Mutating a minibinder against a Pseudomonas PilZ domain

The target was a PilZ domain-containing protein from an unclassified Pseudomonas, and the sequence used may be one domain of it. Its site combined strands, loops and a helix, with many arginines and a few exposed aromatic side chains. Every structure and outcome here was computed, and nothing was measured.

Target sequence: MREHERIVFRSIFRVKARLRGSSSLLGYVGDISDGGLKLICDAPIEPGSRFEIDVSMRDGEGKIHQASAEVICQWTRENPRTGHQESGVALEKISASFHALVQSIRAQRKARTEGDKAPSA

Starting binder, 70 residues: QEELIRRLAERFDPYNEFMEREVAKSVSEEAYRKAAKVAAKDFNKKYGTNLSTDQFMELHDKVAELLDRQ

Backbone model:
Amino acid sequence: MREHERIVFRSIFRVKARLRGSSSLLGYVGDISDGGLKLICDAPIEPGSRFEIDVSMRDGEGKIHQASAEVICQWTRENPRTGHQESGVALEKISASFHALVQSIRAQRKARTEGDKAPSA
Amino acid sequence: QEELIRRLAERFDPYNEFMEREVAKSVSEEAYRKAAKVAAKDFNKKYGTNLSTDQFMELHDKVAELLDRQ
């Protein structure tokens, strides 16, 4: 069995999404996987909507990592616990920059686990 | 700076939950900055520091990244 592992962020503020060509924030990203992401926005996004986004993340050294994606909205709902509007969007086309971003996050989490547990003696 | 990281990491969830709740009212950089200003004032008072809002937002983002690695 194969599963798409979702990467859930401890803080929504780490990863931001903007519509292509816009300087204003579309929303934050609550989770991400190879196939898509969950947007946290002010307004519901109509399922079936297609749009282009730029996704950005600051790493621990302050460097900005960016990716572009063409997405289609799969679902939208209000989160009853937080009041946020959440929308699940899926990649409509293969995006090398998006895949690279997801893989870099996974690699960072694996390296942290292995590196920090290295024997001291 | 490592001391600041450690202090915010000890109380990361309360500060983060506060800021996330505040931006639920309006998802924008302005709402984030306003929430971070309140959090920075509390942090500064608690630890005797003098971080600007921008410095606190940078610190918070860095600590979030470090905690995500665990």

The binder had three helices. Helix 1 lay along target R10 to F13, the following loop met target Y28, C41 and D42, and helix 3 faced target R14, R109 and R112. Mutations always refer to the binder. Each trial was compared with the parent, the best design up to that point.

1. V23A/M57I had a neutral predicted effect, and the parent was kept. In helix 1, V23 had packed on target F13, and the smaller alanine kept that contact while also touching target Y28. Position 57, in helix 3, had no steady contact as either residue. A small nonpolar side chain seemed sufficient at 23.

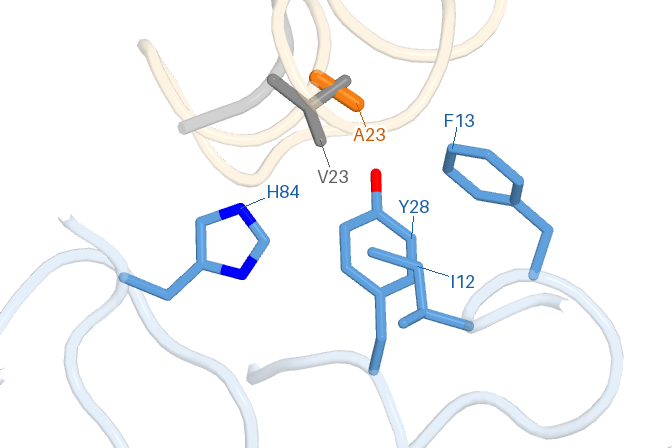
V23A near target F13 and Y28, with the old side chain gray, the new one orange and target residues blue. Each close-up shows one of several predicted models, with close polar atoms joined by dashes; a bond that most other predictions lack is treated as absent in the text.

2. For M19Y/S28V/E65Y/R69D, the predicted effect was strongly negative. No reliable pose emerged, so new contacts could not be read. In the parent, M19 had rested on target F13, loop residue S28 had only grazed the target, and helix 3 had placed E65 against target R14 and G60, and R69 against target R112. The tyrosines may have crowded these surfaces, but no single mutation could be blamed.

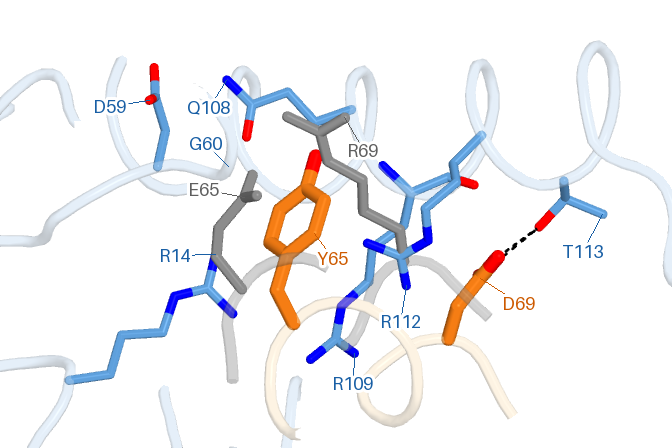
E65Y and R69D with target R14, G60, R109 and R112.

3. L67K/D68K, near the end of helix 3, had a large negative predicted effect and left the binder's placement uncertain. L67 had packed on target R10, while D68 had hydrogen-bonded to the R10 backbone and formed salt bridges with target R14 and R109. Lysines among these arginines probably turned attraction into repulsion.

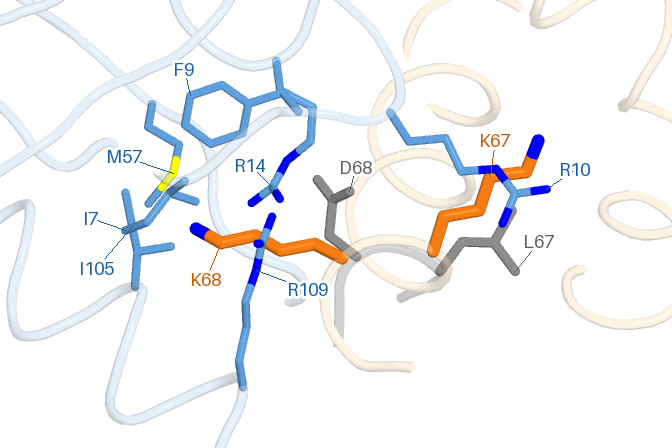
L67K and D68K laid onto the parent's pose, near target R10, R14 and R109.

4. With V23E/D61E the predicted effect was negative, and the complex could not be modelled confidently. D61, in helix 3, had only brushed target F13, R14 and R58, and glutamate preserved its charge. The more drastic change was at 23, where a carboxylate replaced a nonpolar contact with target F13, a plausible but untested cause.

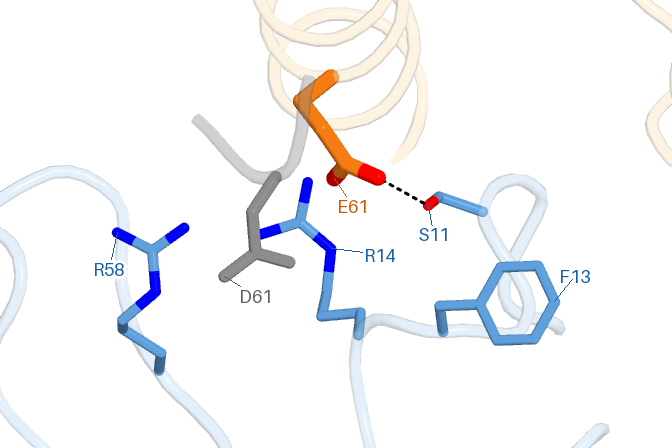
D61E beside target F13, R14 and R58.

5. F12P/E20D/E29L/E65H gave a strongly negative predicted effect, with no dependable pose. F12 had packed on target R10 and S11. E20 had hydrogen-bonded to the backbone of target I12 and packed on I12 and F13. E29, in helix 2, had paired with target R18, and E65 had lain against target R14. Proline could have distorted helix 1, and losing acids near arginines could have added to the cost.

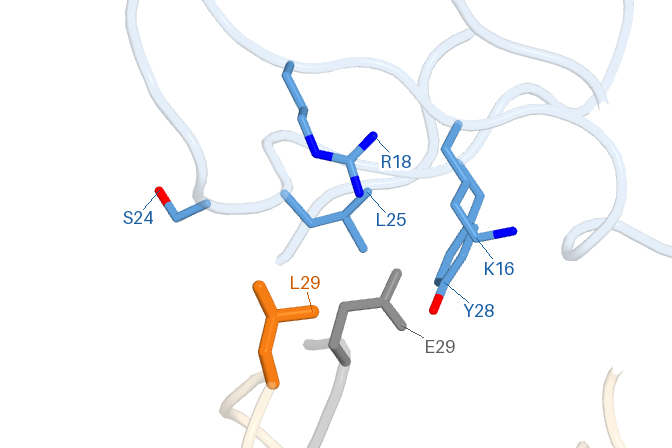
E29L laid onto the parent's pose, near target K16 and R18.

6. The predicted effect of D13Q/M19V/V23D/R69E was also strongly negative, and the docking was unresolved. The mutations removed the charge behind D13's salt bridge to target R10, and shortened M19 and charged V23, both of which had covered target F13. An acid facing target R112 from position 69 looked complementary, but any benefit was hidden.

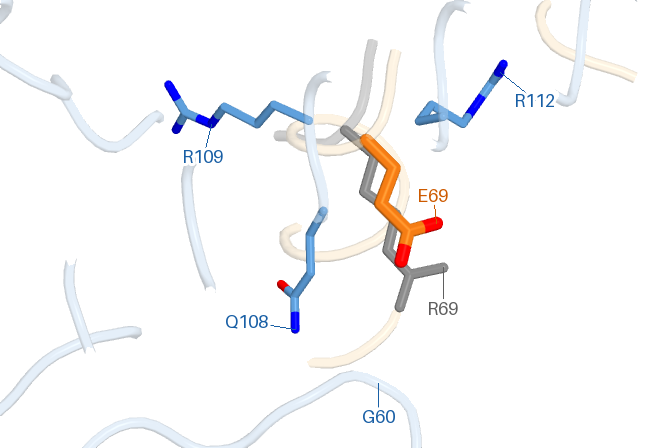
R69E laid onto the parent's pose, near target Q108, R109 and R112.

7. D13Y/N16Y, in helix 1, produced a large negative predicted effect and no trustworthy pose. Besides the D13 salt bridge, this patch had held hydrogen bonds from N16 to target S11 and the R10 backbone. Bulky rings probably could not reproduce such short polar links.

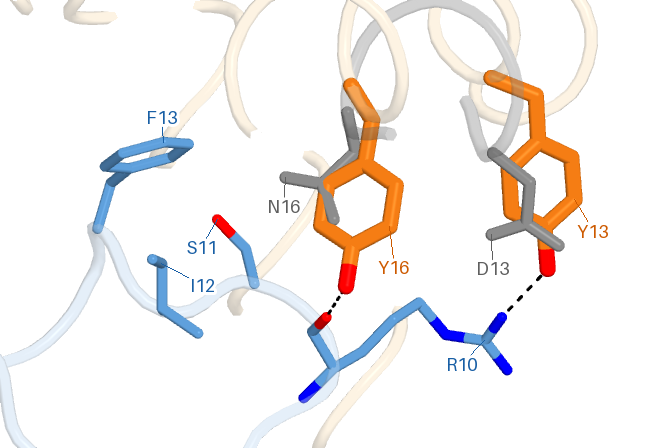
D13Y and N16Y beside target R10 and S11.

8. For E20D/A64F the predicted effect was heavily negative, and the binder found no settled position. Aspartate kept the charge of E20 but shortened its reach toward target I12. In helix 3, phenylalanine added considerable bulk where A64 had sat against target R14. Either could have spoiled the fit.

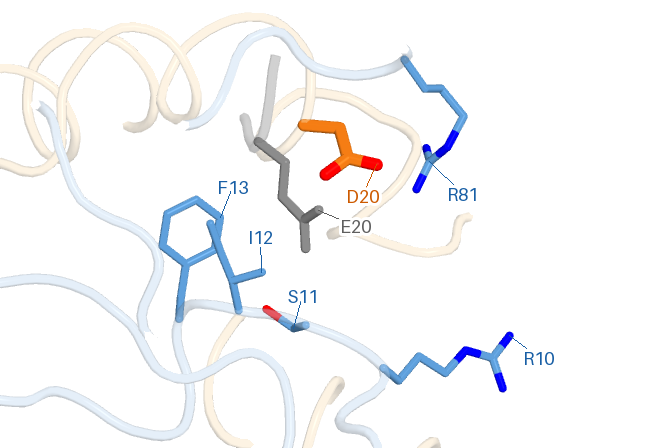
E20D laid onto the parent's pose, near target I12, F13 and R81.

9. E20N/E29V/A64N/E65Q was strongly negative in its predicted effect, again without a credible pose. It neutralized the acids that had met target I12, R18 and R14, and enlarged position 64. Against so basic a surface, the loss of negative charge was a likely contributor.

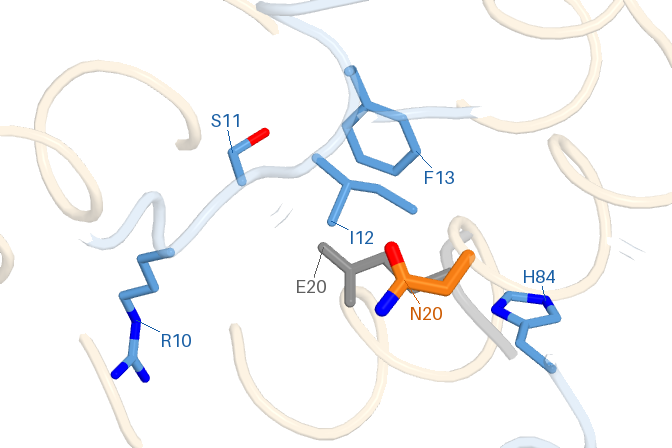
E20N near target I12, F13 and H84.

10. F12L/R69P left the prediction essentially unchanged, so the parent stayed. L12 still packed on target R10 but no longer on S11. P69 gave up the contact with target R112, and its backbone hydrogen-bonded to target R109. Elsewhere, binder R21 and L67 gained hydrogen bonds to target R81 and R10, while N16 and E20 lost theirs to target S11 and I12. Gains and losses apparently balanced.

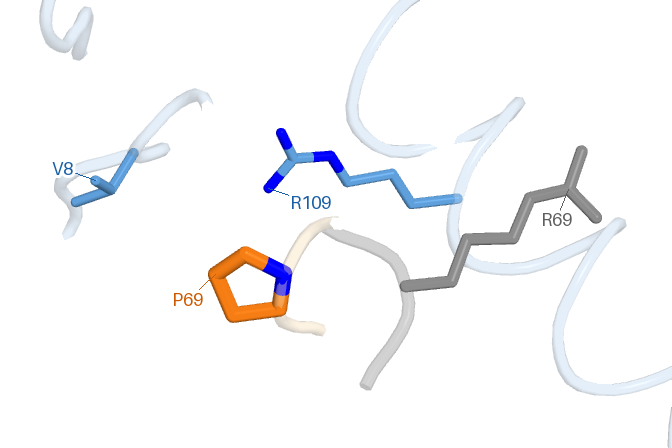
R69P near target V8 and R109, with the old binder laid onto the new pose.

11. V27I/A64S had a large positive predicted effect and became the parent. In the loop, I27 kept valine's packing on target Y28, C41 and D42 and its backbone hydrogen bond to D42, and extended to target L25 and G27. The extra carbon appeared to fill this patch better. S64 packed on target R14 as alanine had. Nearby, binder D61 and E65 gained salt bridges with target R14 and R112, and binder K62 bonded to the backbone of target G60. The mutations' separate shares were unknown.

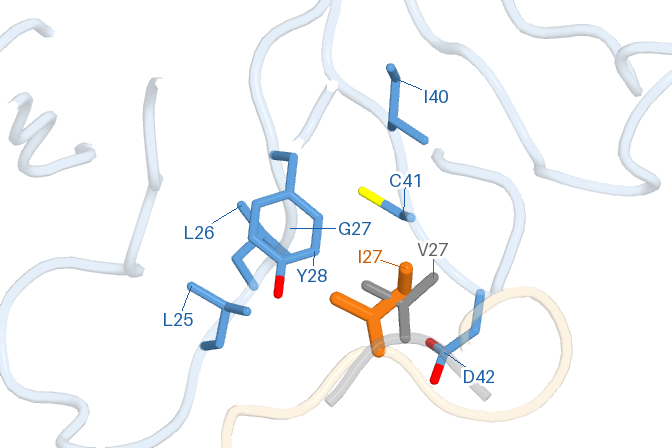
V27I among target L25, G27, Y28, C41 and D42.

12. On this new parent, F12I/E20D had a strongly negative predicted effect, and no convincing pose remained. F12 had covered target R10 and S11, and E20 had reached target I12 and F13. Leucine had been tolerated at 12, whereas every variant carrying E20D had fared badly. That pointed toward the shortened acid, although branched isoleucine also suits a helix less well than leucine.

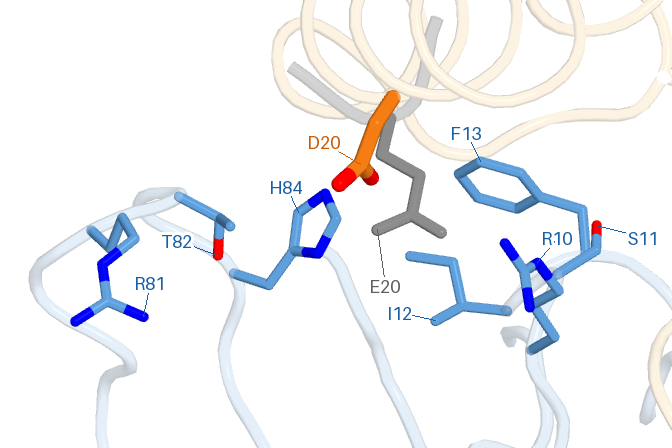
E20D with target I12, F13, R81 and H84.

13. The predicted effect of A24H/D61S was negative. At the end of helix 1, A24 had simply packed on target H84. Histidine spread across target T82, G83 and H84, hydrogen-bonding to H84 and the T82 backbone. However, S61 lost the salt bridge to target R14 and only skimmed target R58. Packing also disappeared between binder I27 and target G27, and between binder D68 and target R109. The added contacts apparently did not compensate.

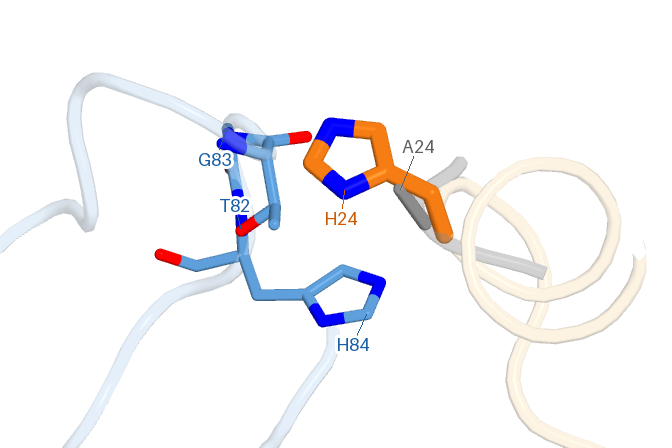
A24H against target T82, G83 and H84.

14. E20Y/S28F brought a large negative predicted effect and an indeterminate pose. One ring replaced the acid that had bonded to target I12, and another replaced a serine that had scarcely met target L25 and Y28. There may have been too little room for them.

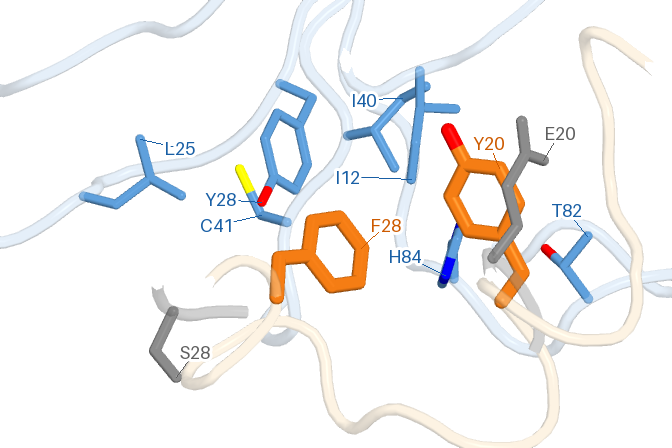
E20Y and S28F laid onto the parent's pose, near target I12, L25, Y28 and H84.

15. For R7L/S26G/E29D/D61N the predicted effect was positive, and all four mutations were carried forward. Position 7, in helix 1, stayed off the interface, and position 26, in the loop, still just grazed target D42. In this parent E29 had paired with target K16, and the shorter D29 engaged both K16 and R18. N61 traded the salt bridge with target R14 for a hydrogen bond to the backbone of target R58, so charge at 61 was evidently dispensable given another polar link. Binder E65 took over from K62 in bonding to target G60, and binder I27 lost target G27. Positions 29 and 61 were the likeliest sources of the gain.

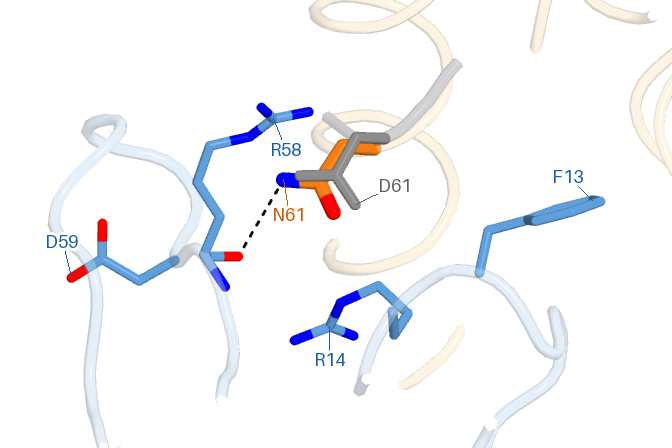
D61N beside target R14, R58 and D59.

16. E20Q/V23L/A24P/I27V had a strongly negative predicted effect. Q20 still packed on target I12 and F13 but lost the hydrogen bonds to I12 and H84. L23 added target H84 to its F13 contact, while P24, like alanine in this parent, had little contact and may have strained helix 1. V27 withdrew from target L25 and I40, consistent with the earlier advantage of isoleucine. New links from binder E17 to target R81 and from binder S28 to target Y28 did not rescue the design.

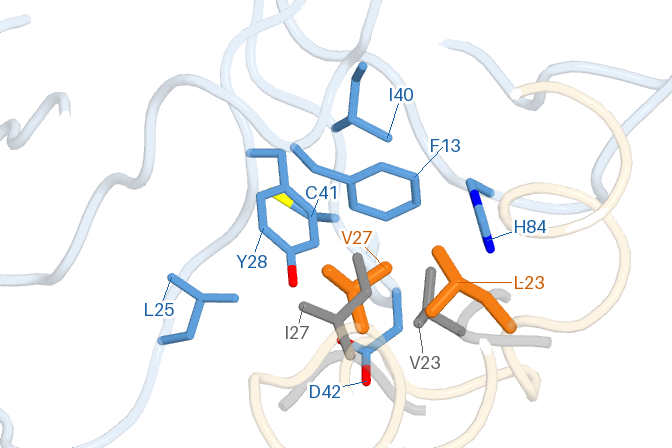
V23L and I27V with target F13, L25, Y28, I40 and H84.

17. N16D/R69M showed a positive predicted effect and was adopted. D16 kept asparagine's hydrogen bond and packing with target S11 while adding negative charge. R69 had sat close to the like-charged target R112, and methionine packed on both R112 and Q108, probably relieving repulsion. Proline had also removed that charge without a net gain, so the packing or N16D may have mattered too. Binder E20 shifted, losing target F13 and its hydrogen bond to I12 but forming a salt bridge with target R81.

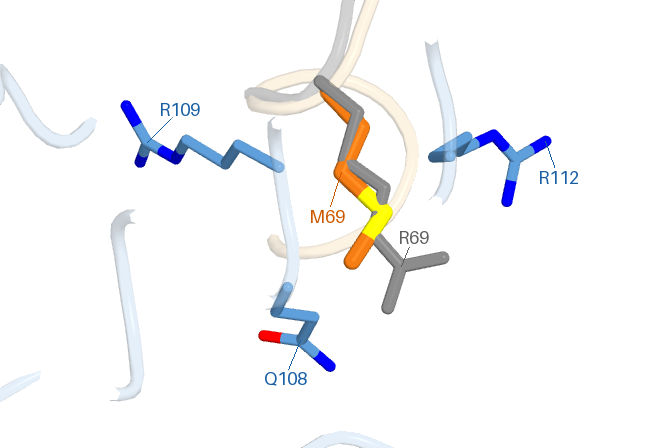
R69M beside target Q108, R109 and R112.

The best design was that of trial 17, carrying R7L/N16D/S26G/V27I/E29D/D61N/A64S/R69M. Its interface was modelled confidently, and its predicted binding was far better than the start's.

Final sequence: QEELIRLLAERFDPYDEFMEREVAKGISDEAYRKAAKVAAKDFNKKYGTNLSTDQFMELHNKVSELLDMQ

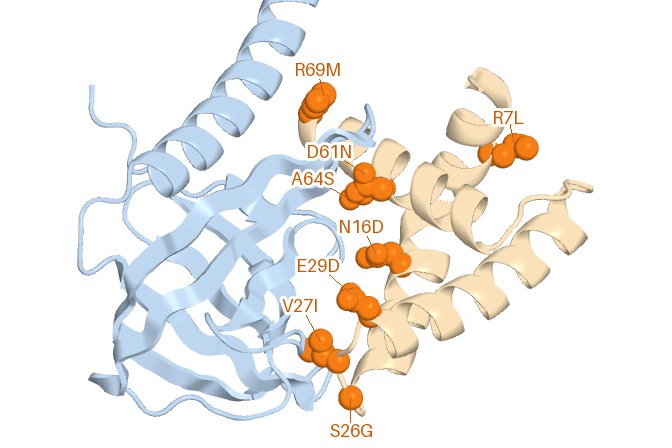
The final complex, with the target pale blue, the binder pale orange and side chains that differ from the start as orange spheres.

The predictions favored a binder that met this target's basic residues with acids: D13 for target R10, E20 for R81, D29 for K16 and R18, E65 for R14, and D68 for R109. Every variant that replaced E20 did much worse, though it was never changed alone. Short polar side chains suited position 16, at target S11, and position 61, where asparagine bonded to the backbone of target R58 and D59.

Nonpolar contacts completed the modelled interface. Binder M19, V23 and Y32 covered target F13, F12 and L67 packed on target R10, and I27 filled the patch around target L25, Y28 and C41. The best design also had small residues at 24 and 64 and an uncharged, flexible side chain at 69. With the caveat that mutations always came in groups, the predictions argued against lysines at 67 and 68, acids at 23, prolines in helix 1, and new aromatic bulk at the close polar contacts.